Client: Which surface of the target does this nanobody cover?

Consultant: A helical face of YxiS, from Bacillales, where acidic side chains mix with hydrophobic ones. All structures and outcomes here are computed, so every binding effect is a prediction rather than a measurement.

Client: The target sequence is: MDNKSVEELIIKKYQDGEKTMIRLFVEWCRNHQLDPHMVYHLAYPEQEKNSILIEILEEIDQQDPLKIPDHTLLEVLQYFGNDELAFVVVDLIEKKSRRS

The starting binder, numbered sequentially rather than by an antibody scheme, is: QLQLQESGPGLVKPSETLSLTCTVSGGFIFGRLLVLGWIRQPPGKGLEWIGHIYHRGRTNYNPSLENRVTISVDTSKNQFSLKLSSVTAADTAVYYCARGYRLRRRRDGVLFDYRGQGTLVTVSS

Here is the predicted structure of the unmutated complex.
């Protein structure tokens, strides 16, 4: 799937709500070899495991990974008001760029 | 595909105002974490941070330039701009616009993730 097709899919999914947003987050974590449960916990340490996240992880093993650009995830997270998770994502991106 | 493109005059006379616009395509310039900034590189020197603006309009400017700098945003055009007043030959540089996100872990920390190609502005009489 090329970048244009991925962008179009993300735009079409903007209206689908929390499940689509969590799916993009999970795919992004896969792109970066990050554990989505751990990253989610950094943003929301008082919450129990997210049931939508568990559901998506069970589904995603059956599909090829999608490449999710950093800015795309961050725009979607902020659009849906998940600024805490967006901050964690930005922190992780920044930490990776400092390793050298 | 996210891209930033600088535009504006390449030649500015001393004492006048340098004015540049950055057009953002393939992405948006909204969101509470968003930071938009300007950087320059004088000939043969390193990069110098000019300043940046947050989504609600708060600005941080390089103290050496702050009396002469204005950064503004036009979200309807997906653009942001730099004005640098009272320029001298010392302001000759390649100017880059940049987009990024504020960091929570470090007060006033910013991660710029995209930068334009740069545009040379020469200040000459």
């Amino acid at each position: 799937m090329d970048n244009k097709s991925v962008e179009e899919l993300i735009i079409k999914k903007y209206q689908d709500g929390e499940k689509t947003m969590i799916r993009l987050f999970v795919e992004w974590c896969r792109n970066h070899q990050l554990d989505p449960h751990m990253v989610y916990h950094l943003a929301y340490p008082e919450q129990e495991k997210n049931s939508i996240l568990i559901e998506i992880l069970e589904e995603i093993d059956q599909q090829d990974p999608l490449k999710i650009p950093d800015h795309t995830l961050l725009e979607v997270l902020q659009y849906f008001g998940n600024d805490e998770l967006a901050f964690v994502v930005v922190d992780l991106i920044e930490k990776k760029s400092r390793r050298s | 595909q996210l891209q930033l493109q600088e535009s504006g005059p390449g030649l500015v006379k001393p004492s006048e105002t340098l004015s540049l616009t950055c057009t953002v395509s393939g992405g948006f310039i909204f969101g509470r974490l968003l930071v938009l900034g300007w950087i320059r590189q004088p000939p043969g020197k390193g990069l110098e941070w000019i300043g940046h603006i947050y989504h609600r309009g708060r600005t941080n400017y390089n103290p050496s330039l702050e009396n002469r700098v204005t950064i503004s945003v036009d979200t309807s055009k997906n653009q942001f701009s730099l004005k640098l007043s009272s320029v001298t030959a010392a302001d000759t540089a390649v100017y880059y616009c940049a987009r990024g996100y504020r960091l929570r872990r470090r007060r006033d920390g910013v991660l710029f993730d995209y930068r334009g190609q740069g545009t040379l502005v020469t200040v000459s009489s």

Binder Asp113, in the CDR3 loop, only grazes target His71. Does the Asp113→Gln mutant hold on more tightly?

Consultant: Seemingly yes, by prediction, and it becomes the reference, the design that further changes build on. Gln113 rests against target Asp70 and hydrogen-bonds to it, while binder Gly26 and Tyr114 gain hydrogen bonds with target His71. A neutral amide probably suits an acidic neighbor better than another negative charge does.

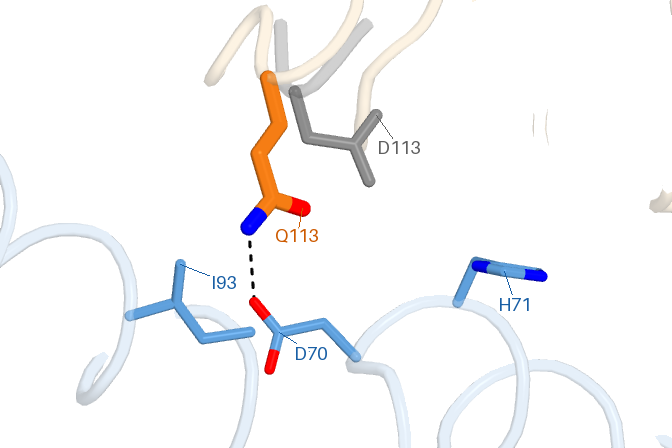
Asp113→Gln with target Asp70, His71 and Ile93, the old side chain in gray, the new in orange and target residues in blue. Throughout, dashed lines are the polar contacts of just the one model drawn; a bond that most other predictions lack is treated as absent in the text.

Client: In CDR1, Gly26 hydrogen-bonds through its backbone to target His71, and Gly31 brushes target Gln78. Suppose Gly26→Ala + Gly31→Gln were introduced. What would happen to binding?

Consultant: Little difference is predicted, so the reference stays. Gln31 lies against target Glu75 and Gln78, hydrogen-bonding to the latter. However, position 26 loses its hydrogen bond, and binder Arg99 and Arg105 lose salt bridges. The gains and losses may cancel.

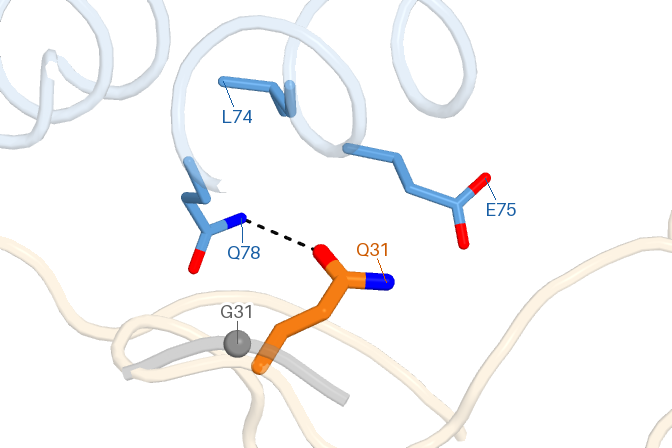
Gly31→Gln with target Leu74, Glu75 and Gln78.

Client: Binder Leu33 nestles among target Gln78, Asp83, Ala86 and Phe87, with a backbone hydrogen bond to Gln78. If the Leu33→Phe mutant were made, would it lose grip?

Consultant: Yes, its predicted grip would loosen greatly. No reliable bound arrangement emerges, so there are no new contacts to interpret. Perhaps the rigid ring is too bulky for the space that leucine fills.

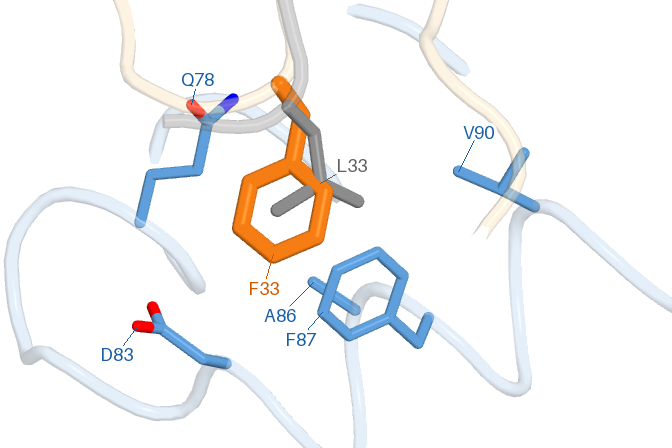
Leu33→Phe with target Gln78, Asp83, Ala86, Phe87 and Val90.

Client: Phe28 in CDR1 makes a backbone hydrogen bond to target Glu75, and Leu103 in CDR3 leans on target Glu94. Does Phe28→Arg + Leu103→Lys hold on more tightly?

Consultant: The prediction says yes, and this becomes the reference. Lys103 forms a salt bridge with Glu94, while Arg28 hardly reaches Glu75. Binder Phe30 settles onto target Gln78 and Tyr79, although binder Arg99 and Arg105 lose salt bridges. Positive charge plausibly suits this acidic surface, but neither change can take the credit alone.

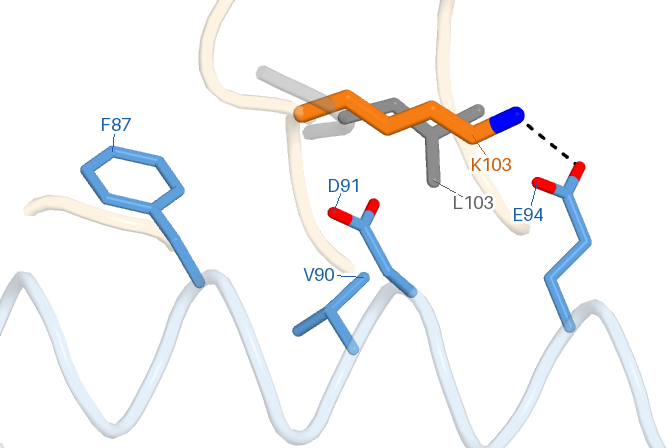
Leu103→Lys with target Phe87, Val90, Asp91 and Glu94.

Client: Binder Arg32 forms a salt bridge with target Asp83 and, like its closely packed neighbor Leu33, a backbone hydrogen bond to target Gln78. What would Arg32→Leu + Leu33→Phe do to binding?

Consultant: It is expected to weaken sharply, and the binder finds no convincing placement. Phe33 was already very damaging alone, so the cost of removing the arginine can't be separated out.

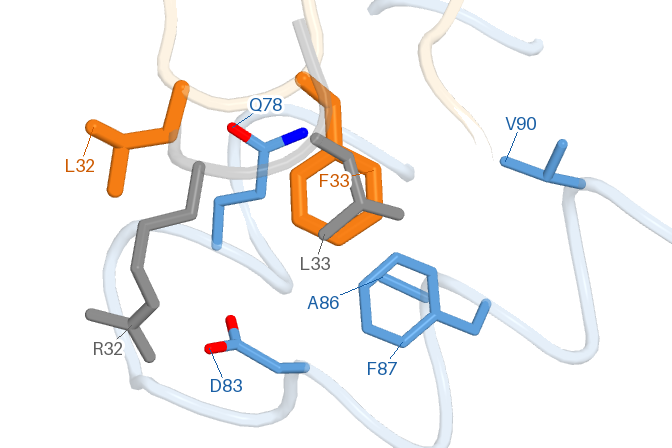
Arg32→Leu + Leu33→Phe with target Gln78, Asp83, Ala86, Phe87 and Val90.

Client: Binder Arg28 skims target Glu75, and Tyr101 in CDR3 sits on target Leu74 and Val90. Would Arg28→Leu + Tyr101→Trp lose grip?

Consultant: Yes, its modelled grip loosens. Leu28 meets Glu75 and adds a backbone hydrogen bond, Trp101 extends to target His71, and binder Arg99 regains its bridge to Glu75. But binder Phe30 leaves target Gln78 and Tyr79, which may outweigh those gains.

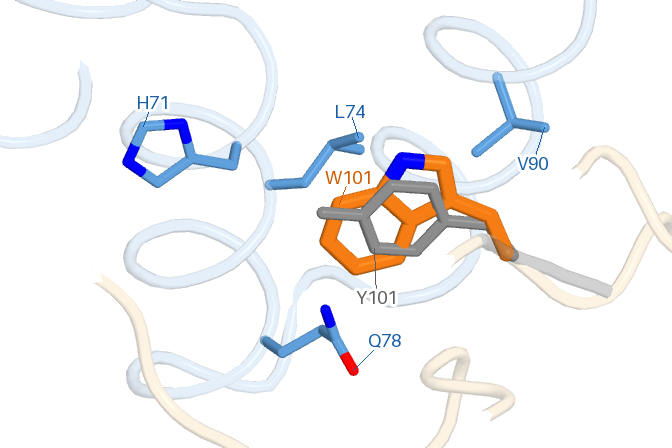
Tyr101→Trp with target His71, Leu74, Gln78 and Val90.

Client: Arg104 in CDR3 pairs with target Glu84 and lies on target Phe87, while binder Arg28 has just its faint Glu75 contact. Does Arg28→Tyr + Arg104→His hold on more tightly?

Consultant: Seemingly not; its computed grip loosens. Tyr28 makes a backbone hydrogen bond to Glu75, but His104 loses the salt bridge and scarcely meets Phe87, likely because histidine is shorter and mostly neutral. Binder Arg105 takes over both contacts, so the cost may instead come from binder Phe30 disengaging again.

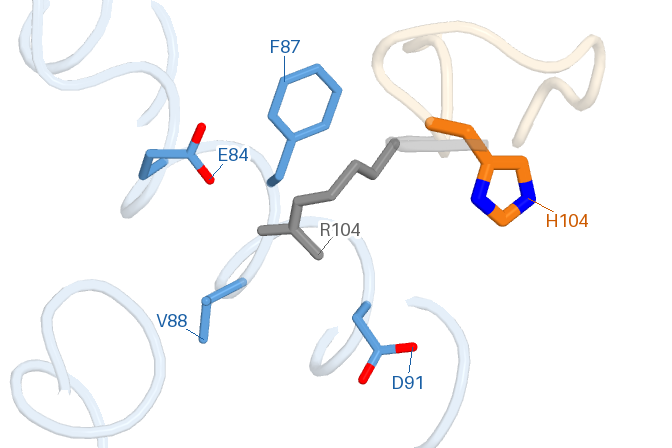
Arg104→His with target Glu84, Phe87, Val88 and Asp91.

Client: Binder Gln113 touches and hydrogen-bonds to target Asp70. Suppose Gln113→Asp restored the original residue. What would happen?

Consultant: Binding is predicted to weaken. Asp113 keeps no lasting contact with the target, and binder Phe30 loses its packing too. This agrees with the first mutant and suggests that the two aspartates repel each other.

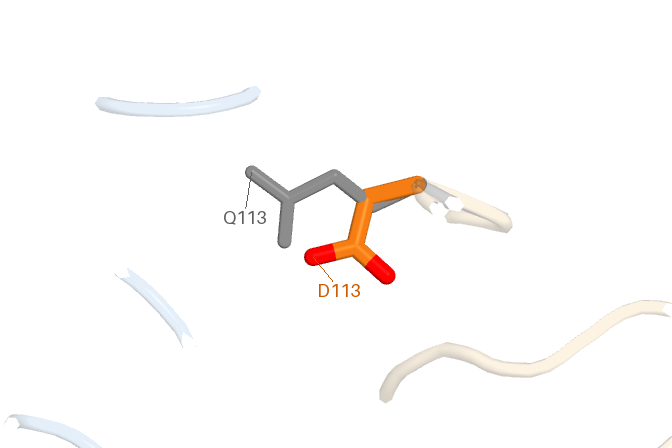
Gln113→Asp, with the old binder laid onto the new pose and no target residue near enough to draw.

Client: If Tyr101→Trp were made alone, replacing the ring that covers target Leu74 and Val90, would the binder lose grip?

Consultant: Yes, a looser hold is expected. Trp101 keeps both contacts and adds target His71, and binder Arg28 and Arg99 bond to target Glu75. Yet binder Phe30 comes away from the target. In this setting, the larger ring may disturb how CDR1 sits.

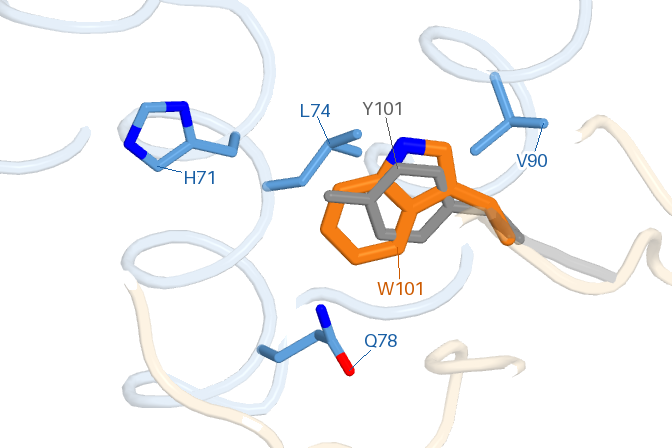
Tyr101→Trp beside target His71, Leu74, Gln78 and Val90.

Client: And Arg28→Leu alone, where the arginine only brushes target Glu75? Does that hold on more tightly?

Consultant: Seemingly not; predicted binding weakens. Leu28 gains packing and a backbone hydrogen bond with Glu75, but binder Phe30 loses target Gln78 and Tyr79. Arginine may contribute through longer-range attraction or loop shape, even with little direct contact.

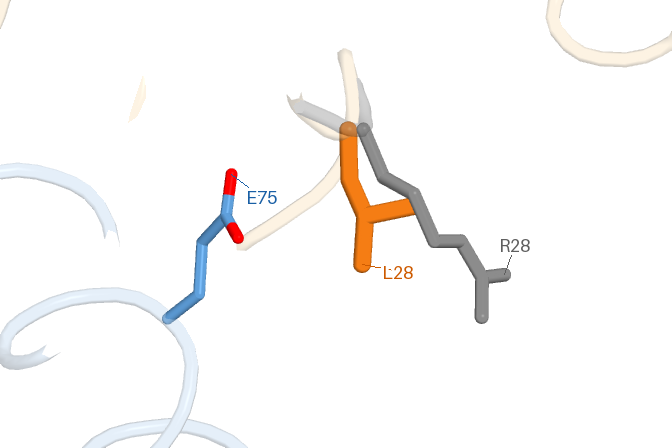
Arg28→Leu with target Glu75.

Client: Suppose Gly26→Asn + Arg28→Tyr were introduced, replacing the glycine bonded to target His71 and the arginine near target Glu75. How would binding respond?

Consultant: It would weaken, according to the prediction. Tyr28 rests on Glu75 and bonds to it through the backbone, but Asn26 loses the His71 hydrogen bond and binder Phe30 lifts away. Either change could be reshaping CDR1.

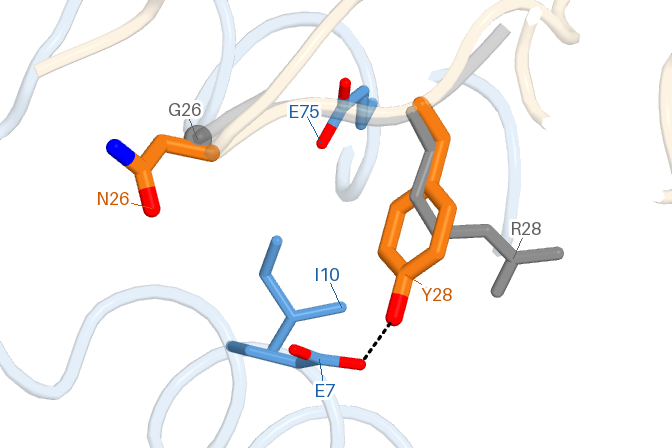
Gly26→Asn + Arg28→Tyr with target Glu7, Ile10 and Glu75, the old binder laid onto the new pose.

Client: Binder Arg32 pairs with target Asp83, and binder Leu33 fits between target Gln78, Asp83, Ala86 and Phe87. Would Arg32→Lys + Leu33→Tyr lose grip?

Consultant: Yes, its computed grip loosens severely. Lys32 keeps the salt bridge, and Tyr33 keeps leucine's neighbors while adding a hydrogen bond to Asp83, so the local contacts don't explain it. Farther away, binder Phe30 and Tyr114 lose packing. A ring at 33 may push the binder out of position, which would fit the phenylalanine mutants.

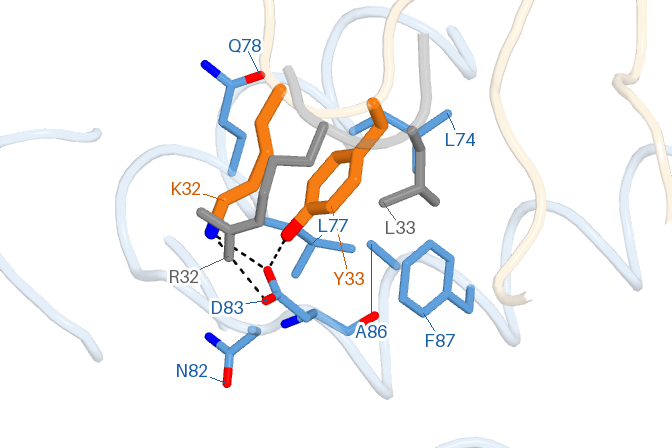
Arg32→Lys + Leu33→Tyr with target residues including Gln78, Asp83, Ala86 and Phe87.

Client: In CDR3, Arg104 engages target Glu84 and Phe87, and Leu111 lies against target Val90, Ile93 and Glu94. Does Arg104→Leu + Leu111→Thr hold on more tightly?

Consultant: Seemingly not; the predicted hold is far weaker, with no dependable bound structure. Removing a salt bridge while shrinking a hydrophobic side chain may deprive the loop of two supports, though their separate importance is unknown.

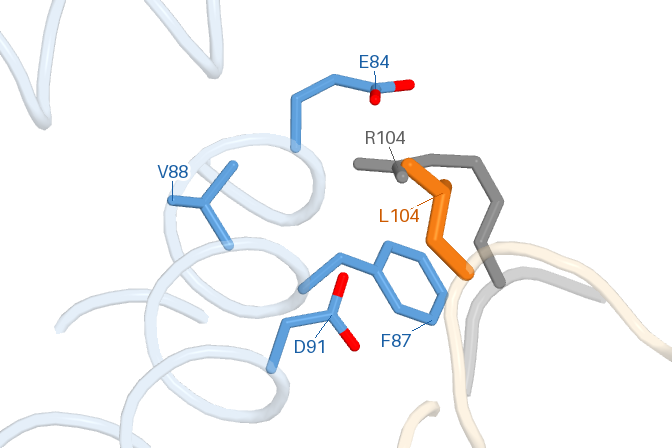
Arg104→Leu with target Glu84, Phe87, Val88 and Asp91.

Client: Binder Tyr101 covers target Leu74 and Val90, whereas Phe112, also in CDR3, has no consistent target contact. Suppose Tyr101→Trp + Phe112→Trp were introduced. What would happen?

Consultant: Binding is predicted to improve, and this becomes the reference. Trp101 adds target His71, binder Arg28 and Arg99 bond to target Glu75, and this time binder Phe30 stays in place. Since Trp101 alone was unfavorable, Trp112 makes the difference in this pairing. It still has no stable target contact, so it may act by supporting the loops.

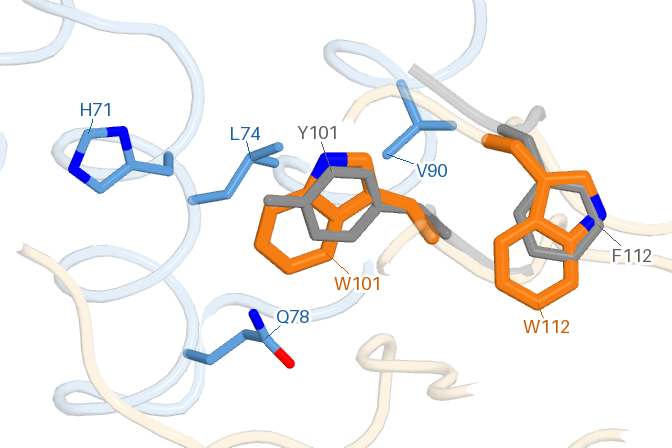
Tyr101→Trp + Phe112→Trp with target His71, Leu74, Gln78 and Val90.

Client: Gly27 in CDR1 grazes target His71 and Glu75. Binder Lys103 pairs with target Glu94, though close to the like-charged target Arg98. If Gly27→Glu + Lys103→Ser were made, would it lose grip?

Consultant: Yes, its modelled grip would loosen greatly. Glu27 leans on His71, but binder Gly26 and Arg28 lose their backbone hydrogen bonds. Ser103 makes only faint contacts, and binder Arg106 takes over Glu94. Lost glycine flexibility or a more negative charge facing an acidic surface could each be responsible.

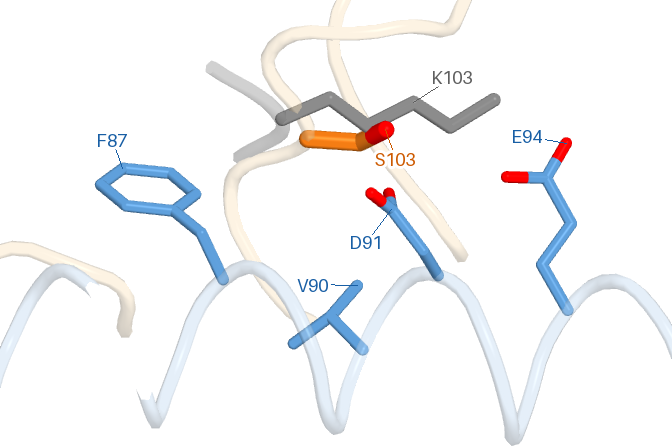
Lys103→Ser with target Phe87, Val90, Asp91 and Glu94.

Client: Binder Arg32 bridges to target Asp83, and binder Gln113 hydrogen-bonds to target Asp70. Does Arg32→Phe + Gln113→Leu hold on more tightly?

Consultant: Seemingly not; much weaker binding is predicted. Phe32 lies against target Gln78, Asp83 and Phe87, and Leu113 just reaches target Ile93. Both polar side-chain links vanish, and binder Gly26 and Phe30 lose contacts too. Hydrophobic bulk appears a poor substitute for these matched polar partners, though the changes aren't separated.

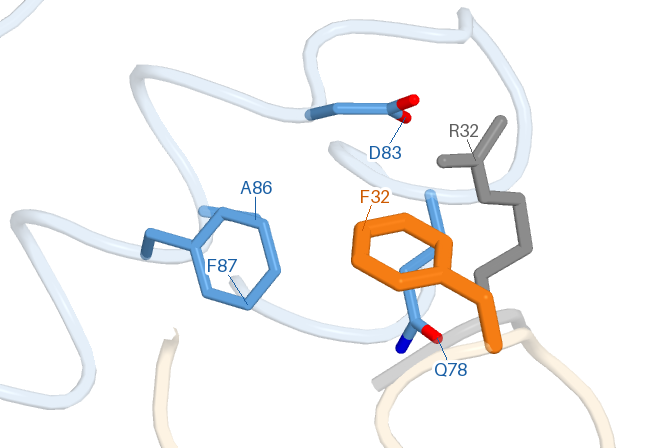
Arg32→Phe with target Gln78, Asp83, Ala86 and Phe87.

Client: Which design comes out best overall?

Consultant: The one carrying Phe28→Arg + Tyr101→Trp + Leu103→Lys + Phe112→Trp + Asp113→Gln. It is predicted to bind far better than the start, with a confidently modelled interface.

Its sequence is: QLQLQESGPGLVKPSETLSLTCTVSGGRIFGRLLVLGWIRQPPGKGLEWIGHIYHRGRTNYNPSLENRVTISVDTSKNQFSLKLSSVTAADTAVYYCARGWRKRRRRDGVLWQYRGQGTLVTVSS

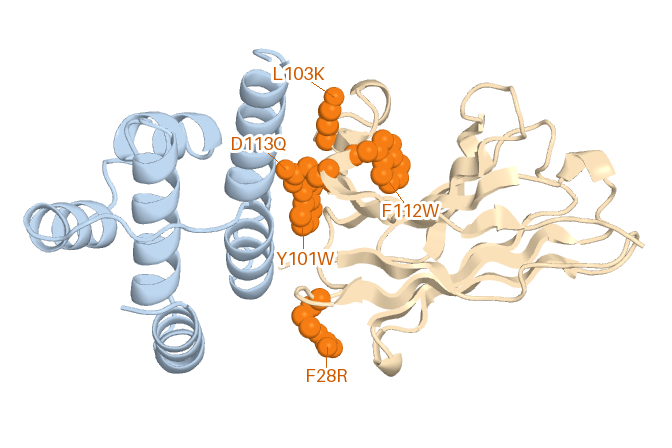
The final complex, with the target pale blue, the binder pale orange and side chains that differ from the start as orange spheres.

Client: So what does this target want from a binder?

Consultant: The predictions favor a fitted hydrophobic center with positive and polar residues around it. Binder Leu33 sits at target Ala86 and Phe87, binder Leu111 at target Val90 and Ile93, and an aromatic ring at 101 over target Leu74 and Val90. Tryptophan is favored there only alongside binder Trp112.

Around that center, binder Arg32, Arg99, Lys103 and Arg104 meet target Asp83, Glu75, Glu94 and Glu84, respectively. A neutral amide at 113 suits target Asp70, and binder Gly26 and Tyr114 hold target His71. Arginine is preferred to leucine at 28.

The predictions argue against aromatic rings at 33, aspartate at 113, and combinations that strip away the charged partners. They also disfavor gaining local contacts while pulling binder Phe30 off target Gln78 and Tyr79, a loss that accompanies weaker predicted binding each time it appears.